Editing a minibinder against a bacterial nucleotidyltransferase domain protein

The target is a bacterial polymerase beta nucleotidyltransferase domain-containing protein.

Target sequence, possibly a single domain: MDVDVQTEKKMKDQIIQIATQYHLQVIYAFGSRAKDALDLIEGRIECLTSTSSDLDIGVKPERPLTVEEKVEIAIFFEDLFNVPRVDVVVIPEAPIFLALEIVTGEILYKQDATYEAEYQLYIMRRAAELIPYERVKQEMILGL

Starting minibinder: DEDEDEDEDRKARKKRIKKKVKAMDALLEALLENGDDEKGPDEGQVLLELFKKSFKRVSKVLDEGDDFDLDLFDEVADAFAAVIEVLSQ

The predicted pose of the binder on its target:
């Protein structure tokens, strides 16, 4: 259980390296496999299950990523987690309610704790501004 | 010495914001408890749970942060209160 401390440190170091290379300020796992991904990095489990479910990763870069960079990041996490497919979402490009889901997932890496917390608040503010409009749109569609 | 006055003001603001968030968290718990009987969580309840999880996480950082943007936090707490009211209808 805690026997893989060296493996845990190596995975964390690899994540730090990819974040530094692509100037990623925060990295999240979200969706159904998020907890398992964090548990693997923290050394609580030795591998992810062999299910075919995709692993969903959200990133907040300092600057826009190219398509090539997004692909490279996805391949990195596929290799790191030994899974057949990773979907990478660049959070600033995502619809706001998806962005909210991502930032409430599991934190795999944060460059700065204060920055990460403020980014969550920023996403929450944007989401909160839009919820009343979503209610109005649904009422118009339903004829209420 | 103005730095010391600003530190005490920031402590007071942090405390006020955390009290506001705690009050909203209690209200949210009541809403989620009442909404479980008829069916699984609807989209509004999912959004409220996401906000609650974020506030809990951010509040821990607030306790430790020196340069945390308190104006943003206060603004989001106010927006969250409005969200609770919209989604409780």
């Amino acid at each position: 259980m805690d026997v893989d401390v060296q493996t845990e440190k190596k995975m964390k170091d690899q994540i730090i390296q990819i974040a530094t290379q692509y100037h990623l300020q925060v990295i999240y796992a979200f969706g159904s496999r998020a907890k398992d991904a964090l548990d693997l990095i923290e050394g609580r489990i030795e591998c992810l299950t062999s299910t075919s479910s995709d692993l969903d990763i959200g990133v907040k870069p300092e600057r826009p990523l190219t398509v090539e960079e997004k692909v490279e990041i996805a391949i990195f996490f596929e290799d790191l987690f030994n899974v057949p497919r990773v979907d990478v979402v660049v959070i600033p490009e995502a619809p706001i309610f998806l962005a909210l889901e991502i930032v409430t997932g599991e934190i795999l890496y944060k460059q700065d704790a204060t920055y990460e917390a403020e980014y969550q608040l920023y996403i929450m503010r944007r989401a909160a501004e839009l919820i009343p409009y979503e209610r109005v749109k649904q009422e118009m569609i339903l004829g209420l | 010495d103005e730095d010391e006055d600003e530190d005490e003001d920031r402590k007071a603001r942090k405390k006020r914001i955390k009290k506001k968030v705690k009050a909203m968290d209690a209200l949210l718990e009541a809403l989620l408890e009442n909404g479980d009987d008829e069916k699984g969580p609807d989209e509004g309840q999912v959004l409220l749970e996401l906000f609650k999880k974020s506030f809990k996480r951010v509040s821990k950082v607030l306790d430790e942060g020196d340069d945390f943007d308190l104006d943003l936090f206060d603004e989001v707490a106010d927006a969250f209160a409005a969200v609770i009211e919209v989604l409780s209808q």

All structures and binding outcomes here are computed, not measured.

Q: The binder's loop residue F68 rests against the target's A117, E118 and L121. Is the predicted effect of F68Q on affinity positive, negative, or null?

A: Negative, and strongly so. The variant has no reliably modelled position on the target. Glutamine is polar, so it probably makes a poor substitute for an oily ring beside A117 and L121. The starting design remains the running best.

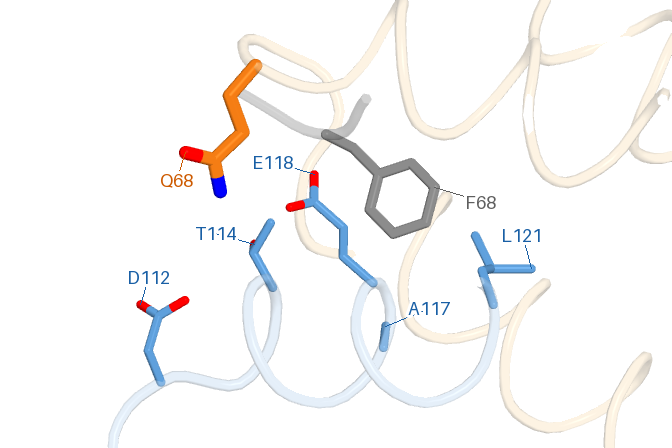
F68Q laid onto the earlier design's pose, with the old side chain gray, the new one orange, and target residues including A117, E118 and L121 blue. In every panel, a dashed line is a polar contact in that particular model; a bond that most other predictions lack is treated as absent in the text.

Q: In the binder's second helix, R57 hydrogen-bonds to the target backbone at V103, T104 and G105 and leans on T104 and I107, while V61 touches the target's A117. Is predicted binding impaired by R57I+V61W?

A: Yes, severely, and no convincing complex emerges. Isoleucine cannot make arginine's side-chain hydrogen bonds, and tryptophan may be too bulky for valine's place. Either edit could be responsible, and neither is kept.

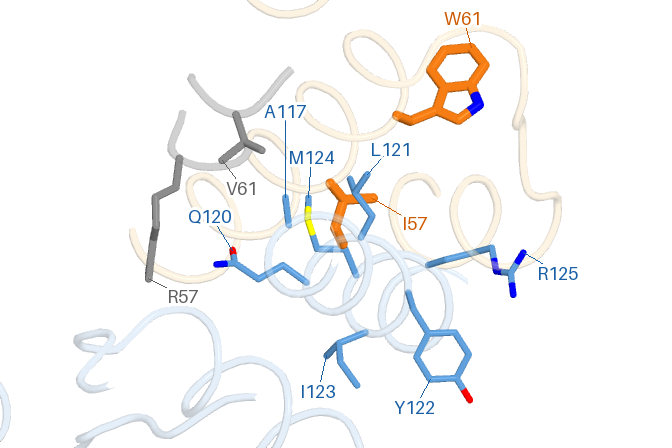
R57I+V61W superimposed on the earlier design's pose, near target residues including A117, Q120, L121 and M124.

Q: Neither G65, in a binder loop, nor A82, in its third helix, makes lasting contact with the target. What's the verdict on G65R+A82G?

A: Favourable: predicted binding improves. R65 forms a salt bridge with the target's D112 and a hydrogen bond to T114, while G82 stays out of contact. The binder's D67 also engages T114 and its V86 reaches the target's P132, though R57 stops leaning on T104. The new polar links at the loop are the likeliest explanation, but the edits are not tested separately. Both enter the running best.

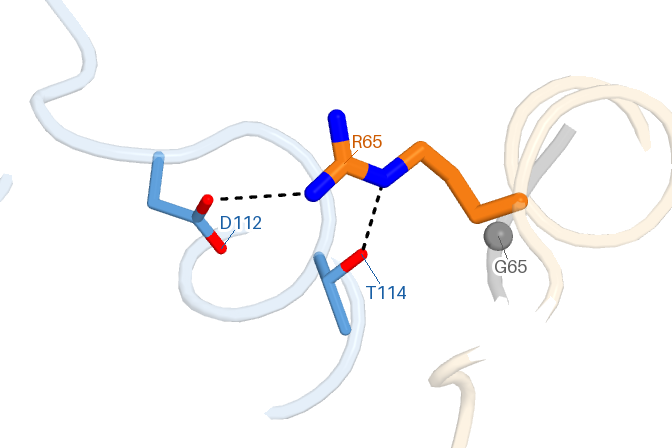
G65R with the target's D112 and T114.

Q: Binder R57 now bonds to the backbone of target V103 and G105 and touches I107, and binder F68 still covers A117, E118 and L121. If the R57S+F68K variant were made, would it be expected to lose grip on the target?

A: Yes, its modelled grip loosens sharply, leaving no dependable bound arrangement. Serine is probably too short to reach the target backbone, and lysine brings a charge to a partly oily patch. The two effects cannot be separated, and the pair is dropped.

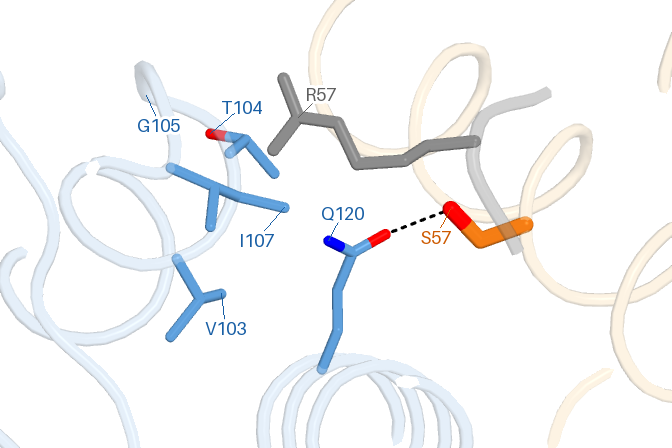
R57S with the target's V103, T104, G105, I107 and Q120.

Q: F68L exchanges the binder's ring over target A117, E118 and L121 for a smaller, branched side chain. Is its effect on computed affinity positive, negative, or null?

A: Positive. L68 keeps only the E118 contact, while binder L50 gains contact with target E101 and the backbone of binder V86 hydrogen-bonds to target R135. Set beside glutamine's result, this suggests that position 68 needs hydrophobic character without needing a ring. The local contacts do not explain why leucine beats phenylalanine. F68L is carried forward.

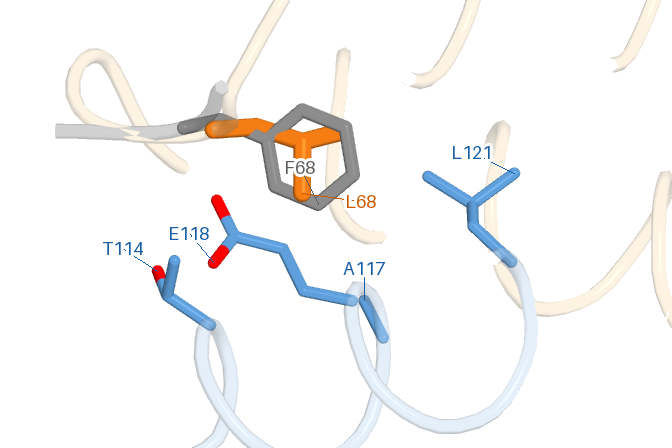
F68L with the target's T114, A117, E118 and L121.

Q: F73, in the binder's third helix, lies against the target's L121. Is modelled binding impaired by F73I?

A: Yes, badly. I73 still touches L121, but binder V58 loses the target's A117, and binder D69 no longer rests on E118. Isoleucine branches close to the backbone and fills space differently from a flat ring, so it may disturb how the binder's helices sit together. F73 stays.

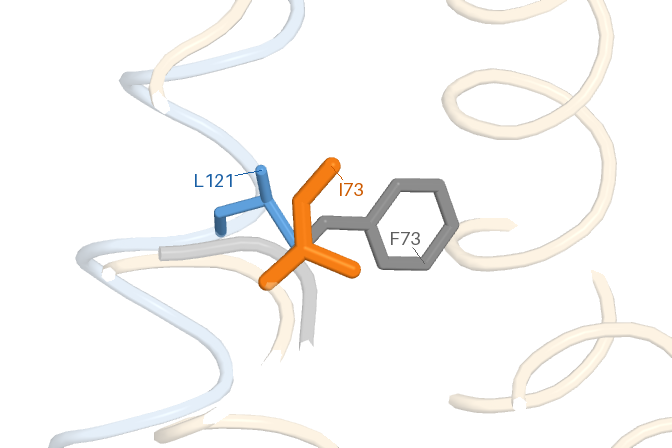
F73I beside the target's L121.

Q: The binder's R65 pairs with the charge of target D112 and hydrogen-bonds to T114. What's the verdict on R65S?

A: Neutral. Predicted binding is about the same. Serine keeps a hydrogen bond to T114, but the salt bridge goes, as do binder D67's contacts with T114. The salt bridge therefore looks dispensable, and a small polar side chain may be enough here. The running best keeps R65.

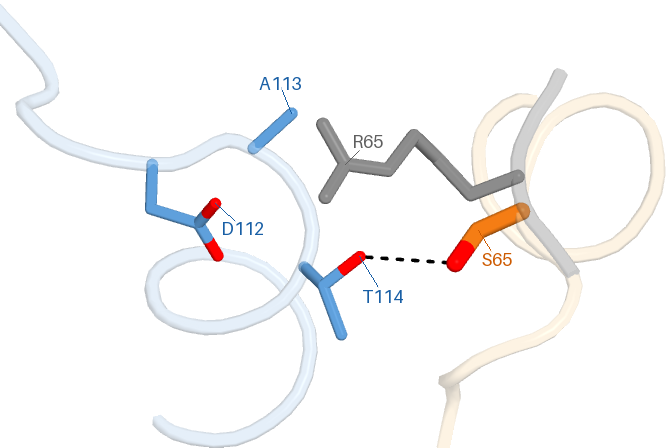
R65S with the target's D112, A113 and T114.

Q: V58, in the binder's second helix, nestles among target A117, Q120 and L121, and the loop's L68 touches target E118. Would a V58A+L68F variant be predicted to lose grip?

A: Yes, its grip is expected to loosen. F68 regains A117 and L121, but A58 no longer reaches Q120, and binder D69 stops resting on E118. Undoing the helpful leucine edit could account for the decline, and alanine may also leave a gap. Neither edit is retained.

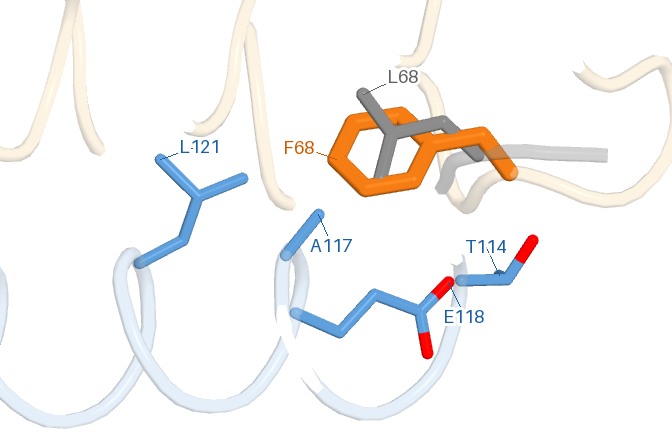
L68F with the target's T114, A117, E118 and L121.

Q: L47, in the binder's second helix, meets the target's hydrophobic F97 and I131. The binder's loop residue D69 touches target E118 and bonds to it through its own backbone, although both are negatively charged. Is the predicted effect of L47K+D69Y on affinity positive, negative, or null?

A: Negative, by a wide margin, with no trustworthy placement of the binder. Any relief from removing the like-charge pairing is evidently outweighed. Lysine may suit the oily patch poorly, or tyrosine may distort the loop. The running best is unchanged.

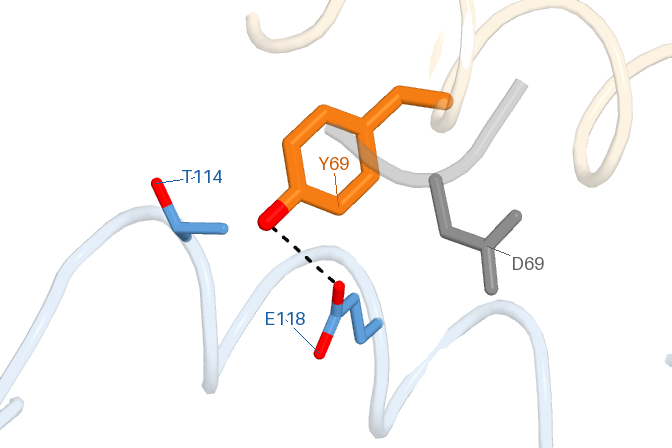
D69Y with the target's T114 and E118.

Q: S54, in the binder's second helix, hydrogen-bonds to target Q120 and touches M124. V86, in its third helix, lies against target R135 and makes a backbone hydrogen bond to it. Is predicted binding impaired by S54I+V86M?

A: No, it's preserved. I54 fits against the target's T104, Q120 and M124, and M86 against P132 and R135. The hydrogen bonds from both positions disappear, and other contacts shift across the interface. Added hydrophobic packing may roughly repay the lost polar bonds. The edits are not adopted.

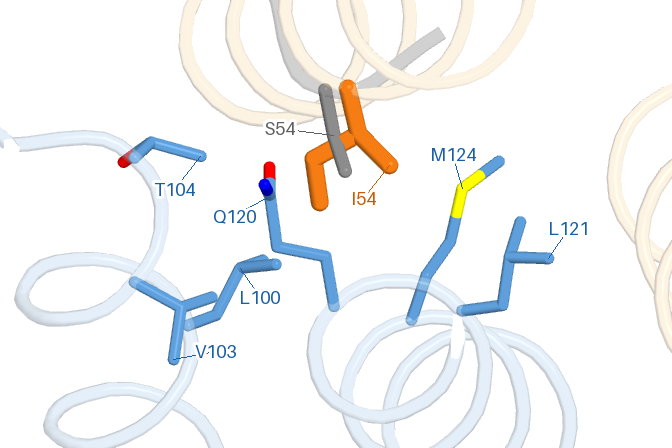
S54I among target residues including T104, Q120 and M124.

Q: Binder L47 sits by the target's I131, while V76, in the binder's third helix, presses on target L121, M124 and R125. What's the verdict on L47G+V76P?

A: Unfavourable, with much weaker predicted binding and no credible docked structure. Glycine removes a side chain and makes a helix more flexible, while proline interrupts its backbone hydrogen bonding. Damage to the binder's fold is thus a plausible cause, though neither edit can be singled out. Both are discarded.

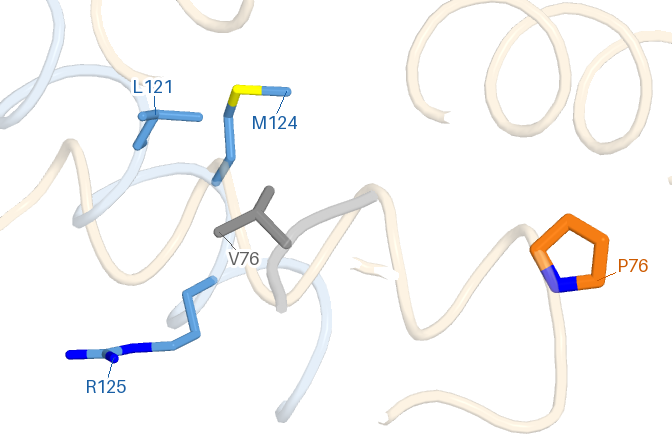
V76P placed on the earlier design's pose, with the target's L121, M124 and R125.

Q: Toward opposite ends of the binder's third helix, L72 contacts target E118, L121 and R125, and L87 contacts target I131. If L72G+L87V were made, would it be expected to lose grip?

A: Yes, its computed grip weakens greatly, and where it would sit becomes uncertain. L72G looks the harsher change, since it strips out a well-packed side chain and may destabilize the helix, but L87V could contribute too. Both leucines stay.

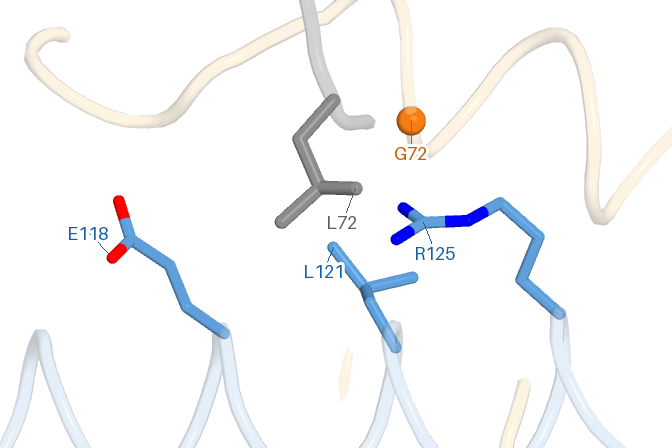
L72G with the target's E118, L121 and R125.

Q: L50, in the binder's second helix, lies across target L100, E101 and T104. Is the effect of L50K on modelled affinity positive, negative, or null?

A: Null, or close to it. K50 touches the same residues, probably because lysine's long carbon stem can stand in for leucine. No salt bridge with E101 appears, despite the opposite charges. The running best retains L50.

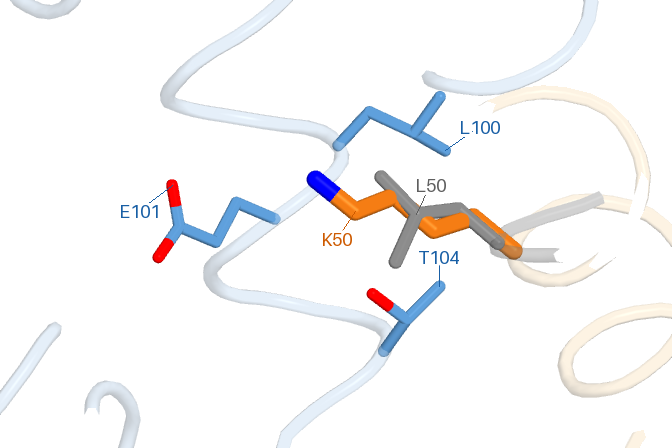
L50K with the target's L100, E101 and T104.

Q: Binder R57 bonds to the target backbone at V103 and G105 and lies along I107. Its neighbour V58 contacts target A117, Q120 and L121. Is predicted binding impaired by R57K+V58I?

A: Yes, heavily, even though both edits are chemically conservative. K57 keeps the V103 bond and touches Q120 but loses G105 and I107, while I58 trades A117 and Q120 for M124. Nearby, binder S54 loses its bond to Q120, and binder L50 and F51 let go of T104 and M124, respectively. Lysine lacks arginine's broad, forked hydrogen-bonding tip, and isoleucine's extra bulk may nudge the helix out of place. Either could matter, and neither is carried forward.

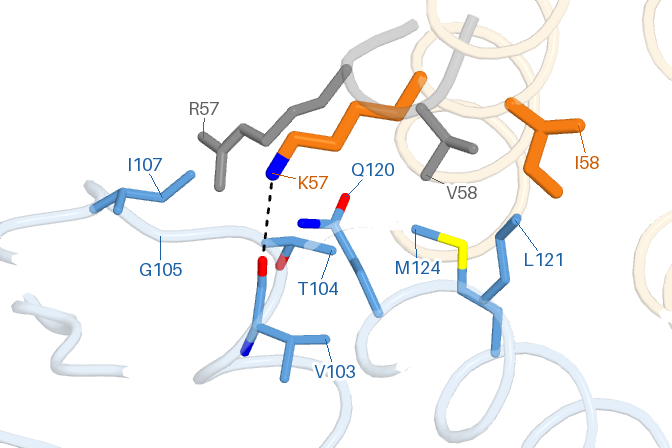
R57K+V58I with target residues including V103, G105, I107, Q120, L121 and M124.

Q: The binder's G40, in a loop, and F80, in the third helix, have no persistent contact with the target. What's the verdict on G40T+F80V?

A: Favourable: binding is predicted to strengthen. T40 makes no lasting contact, and V80 only grazes the target's A128. Binder L50 picks up target F97, while binder F51 and V83 lose I131 and D69 stops resting on E118. These contacts do not explain the gain, which might come from packing within the binder. Both edits join the running best.

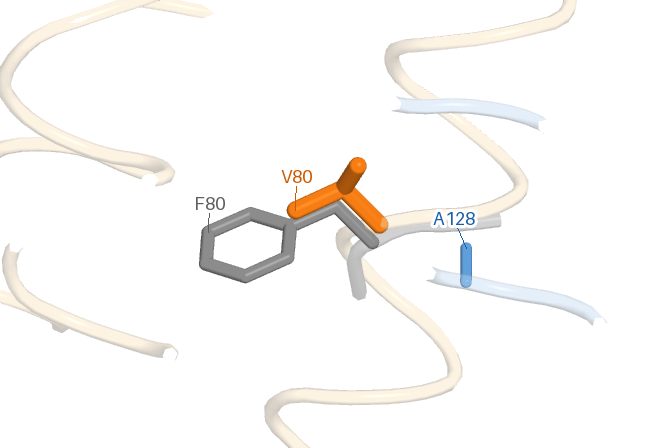
F80V beside the target's A128.

Q: In the binder's second helix, G44 just brushes target R135, and L47 rests on target I131. Would a G44I+L47N variant be predicted to lose grip?

A: No, its expected grip stays about the same. I44 reaches the target's I131, E134 and R135, and N47 settles against F97 and L100. Binder F51 and V83 regain I131, while L50 loses F97. The new isoleucine may compensate for the lost leucine, so this does not show that L47N would be harmless alone. The pair is not kept.

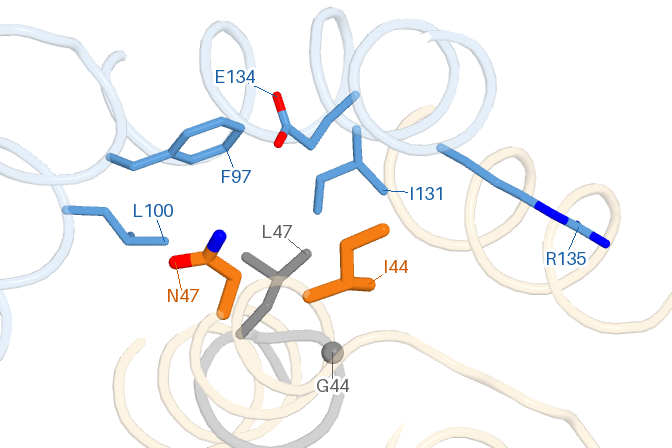
G44I+L47N with the target's F97, L100, I131, E134 and R135.

The overall best design carries G40T+G65R+F68L+F80V+A82G. It is predicted to bind far better than the starting design, and its interface is modelled with confidence.

Final sequence: DEDEDEDEDRKARKKRIKKKVKAMDALLEALLENGDDEKTPDEGQVLLELFKKSFKRVSKVLDERDDLDLDLFDEVADAVAGVIEVLSQ

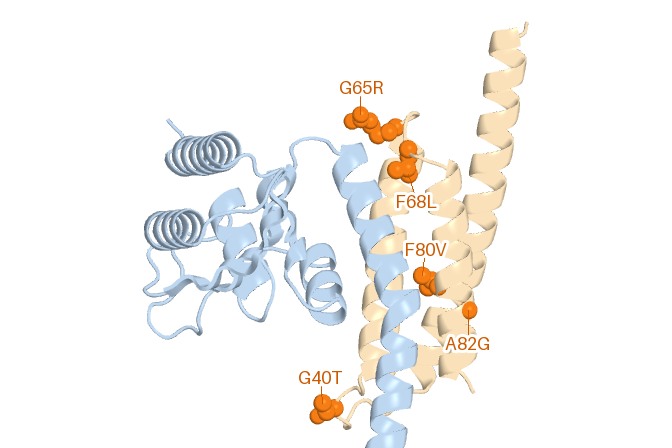
The whole final complex, with the target pale blue, the binder pale orange, and side chains that differ from the start as orange spheres.

The predictions favour a binder that lays two helices along the target's largely hydrophobic surface, around F97, L100, A117, L121, M124 and A128. Binder F51, F55, V58, L72, F73 and V76 supply much of that packing, although F51 and F55 are never edited. Shape matters as well as oiliness: single edits favour phenylalanine over isoleucine at 73, but leucine over phenylalanine at 68, where glutamine does far worse.

Around that core, the favoured designs keep arginine at binder position 57 to reach the target backbone at V103 and G105, though it is only ever replaced alongside another edit. At 65, a side chain that hydrogen-bonds to target T114 seems sufficient, whether arginine or serine. Position 50 accepts leucine or lysine, and S54I+V86M is tolerated. Positions with little direct contact deserve attention too, as G40T+F80V shows.

The predictions argue against a polar residue at binder position 68 and, on the less certain evidence of paired edits, against replacing R57, resizing V58, combining L47K with D69Y, or putting glycine or proline at the helical contact positions 47, 72 and 76.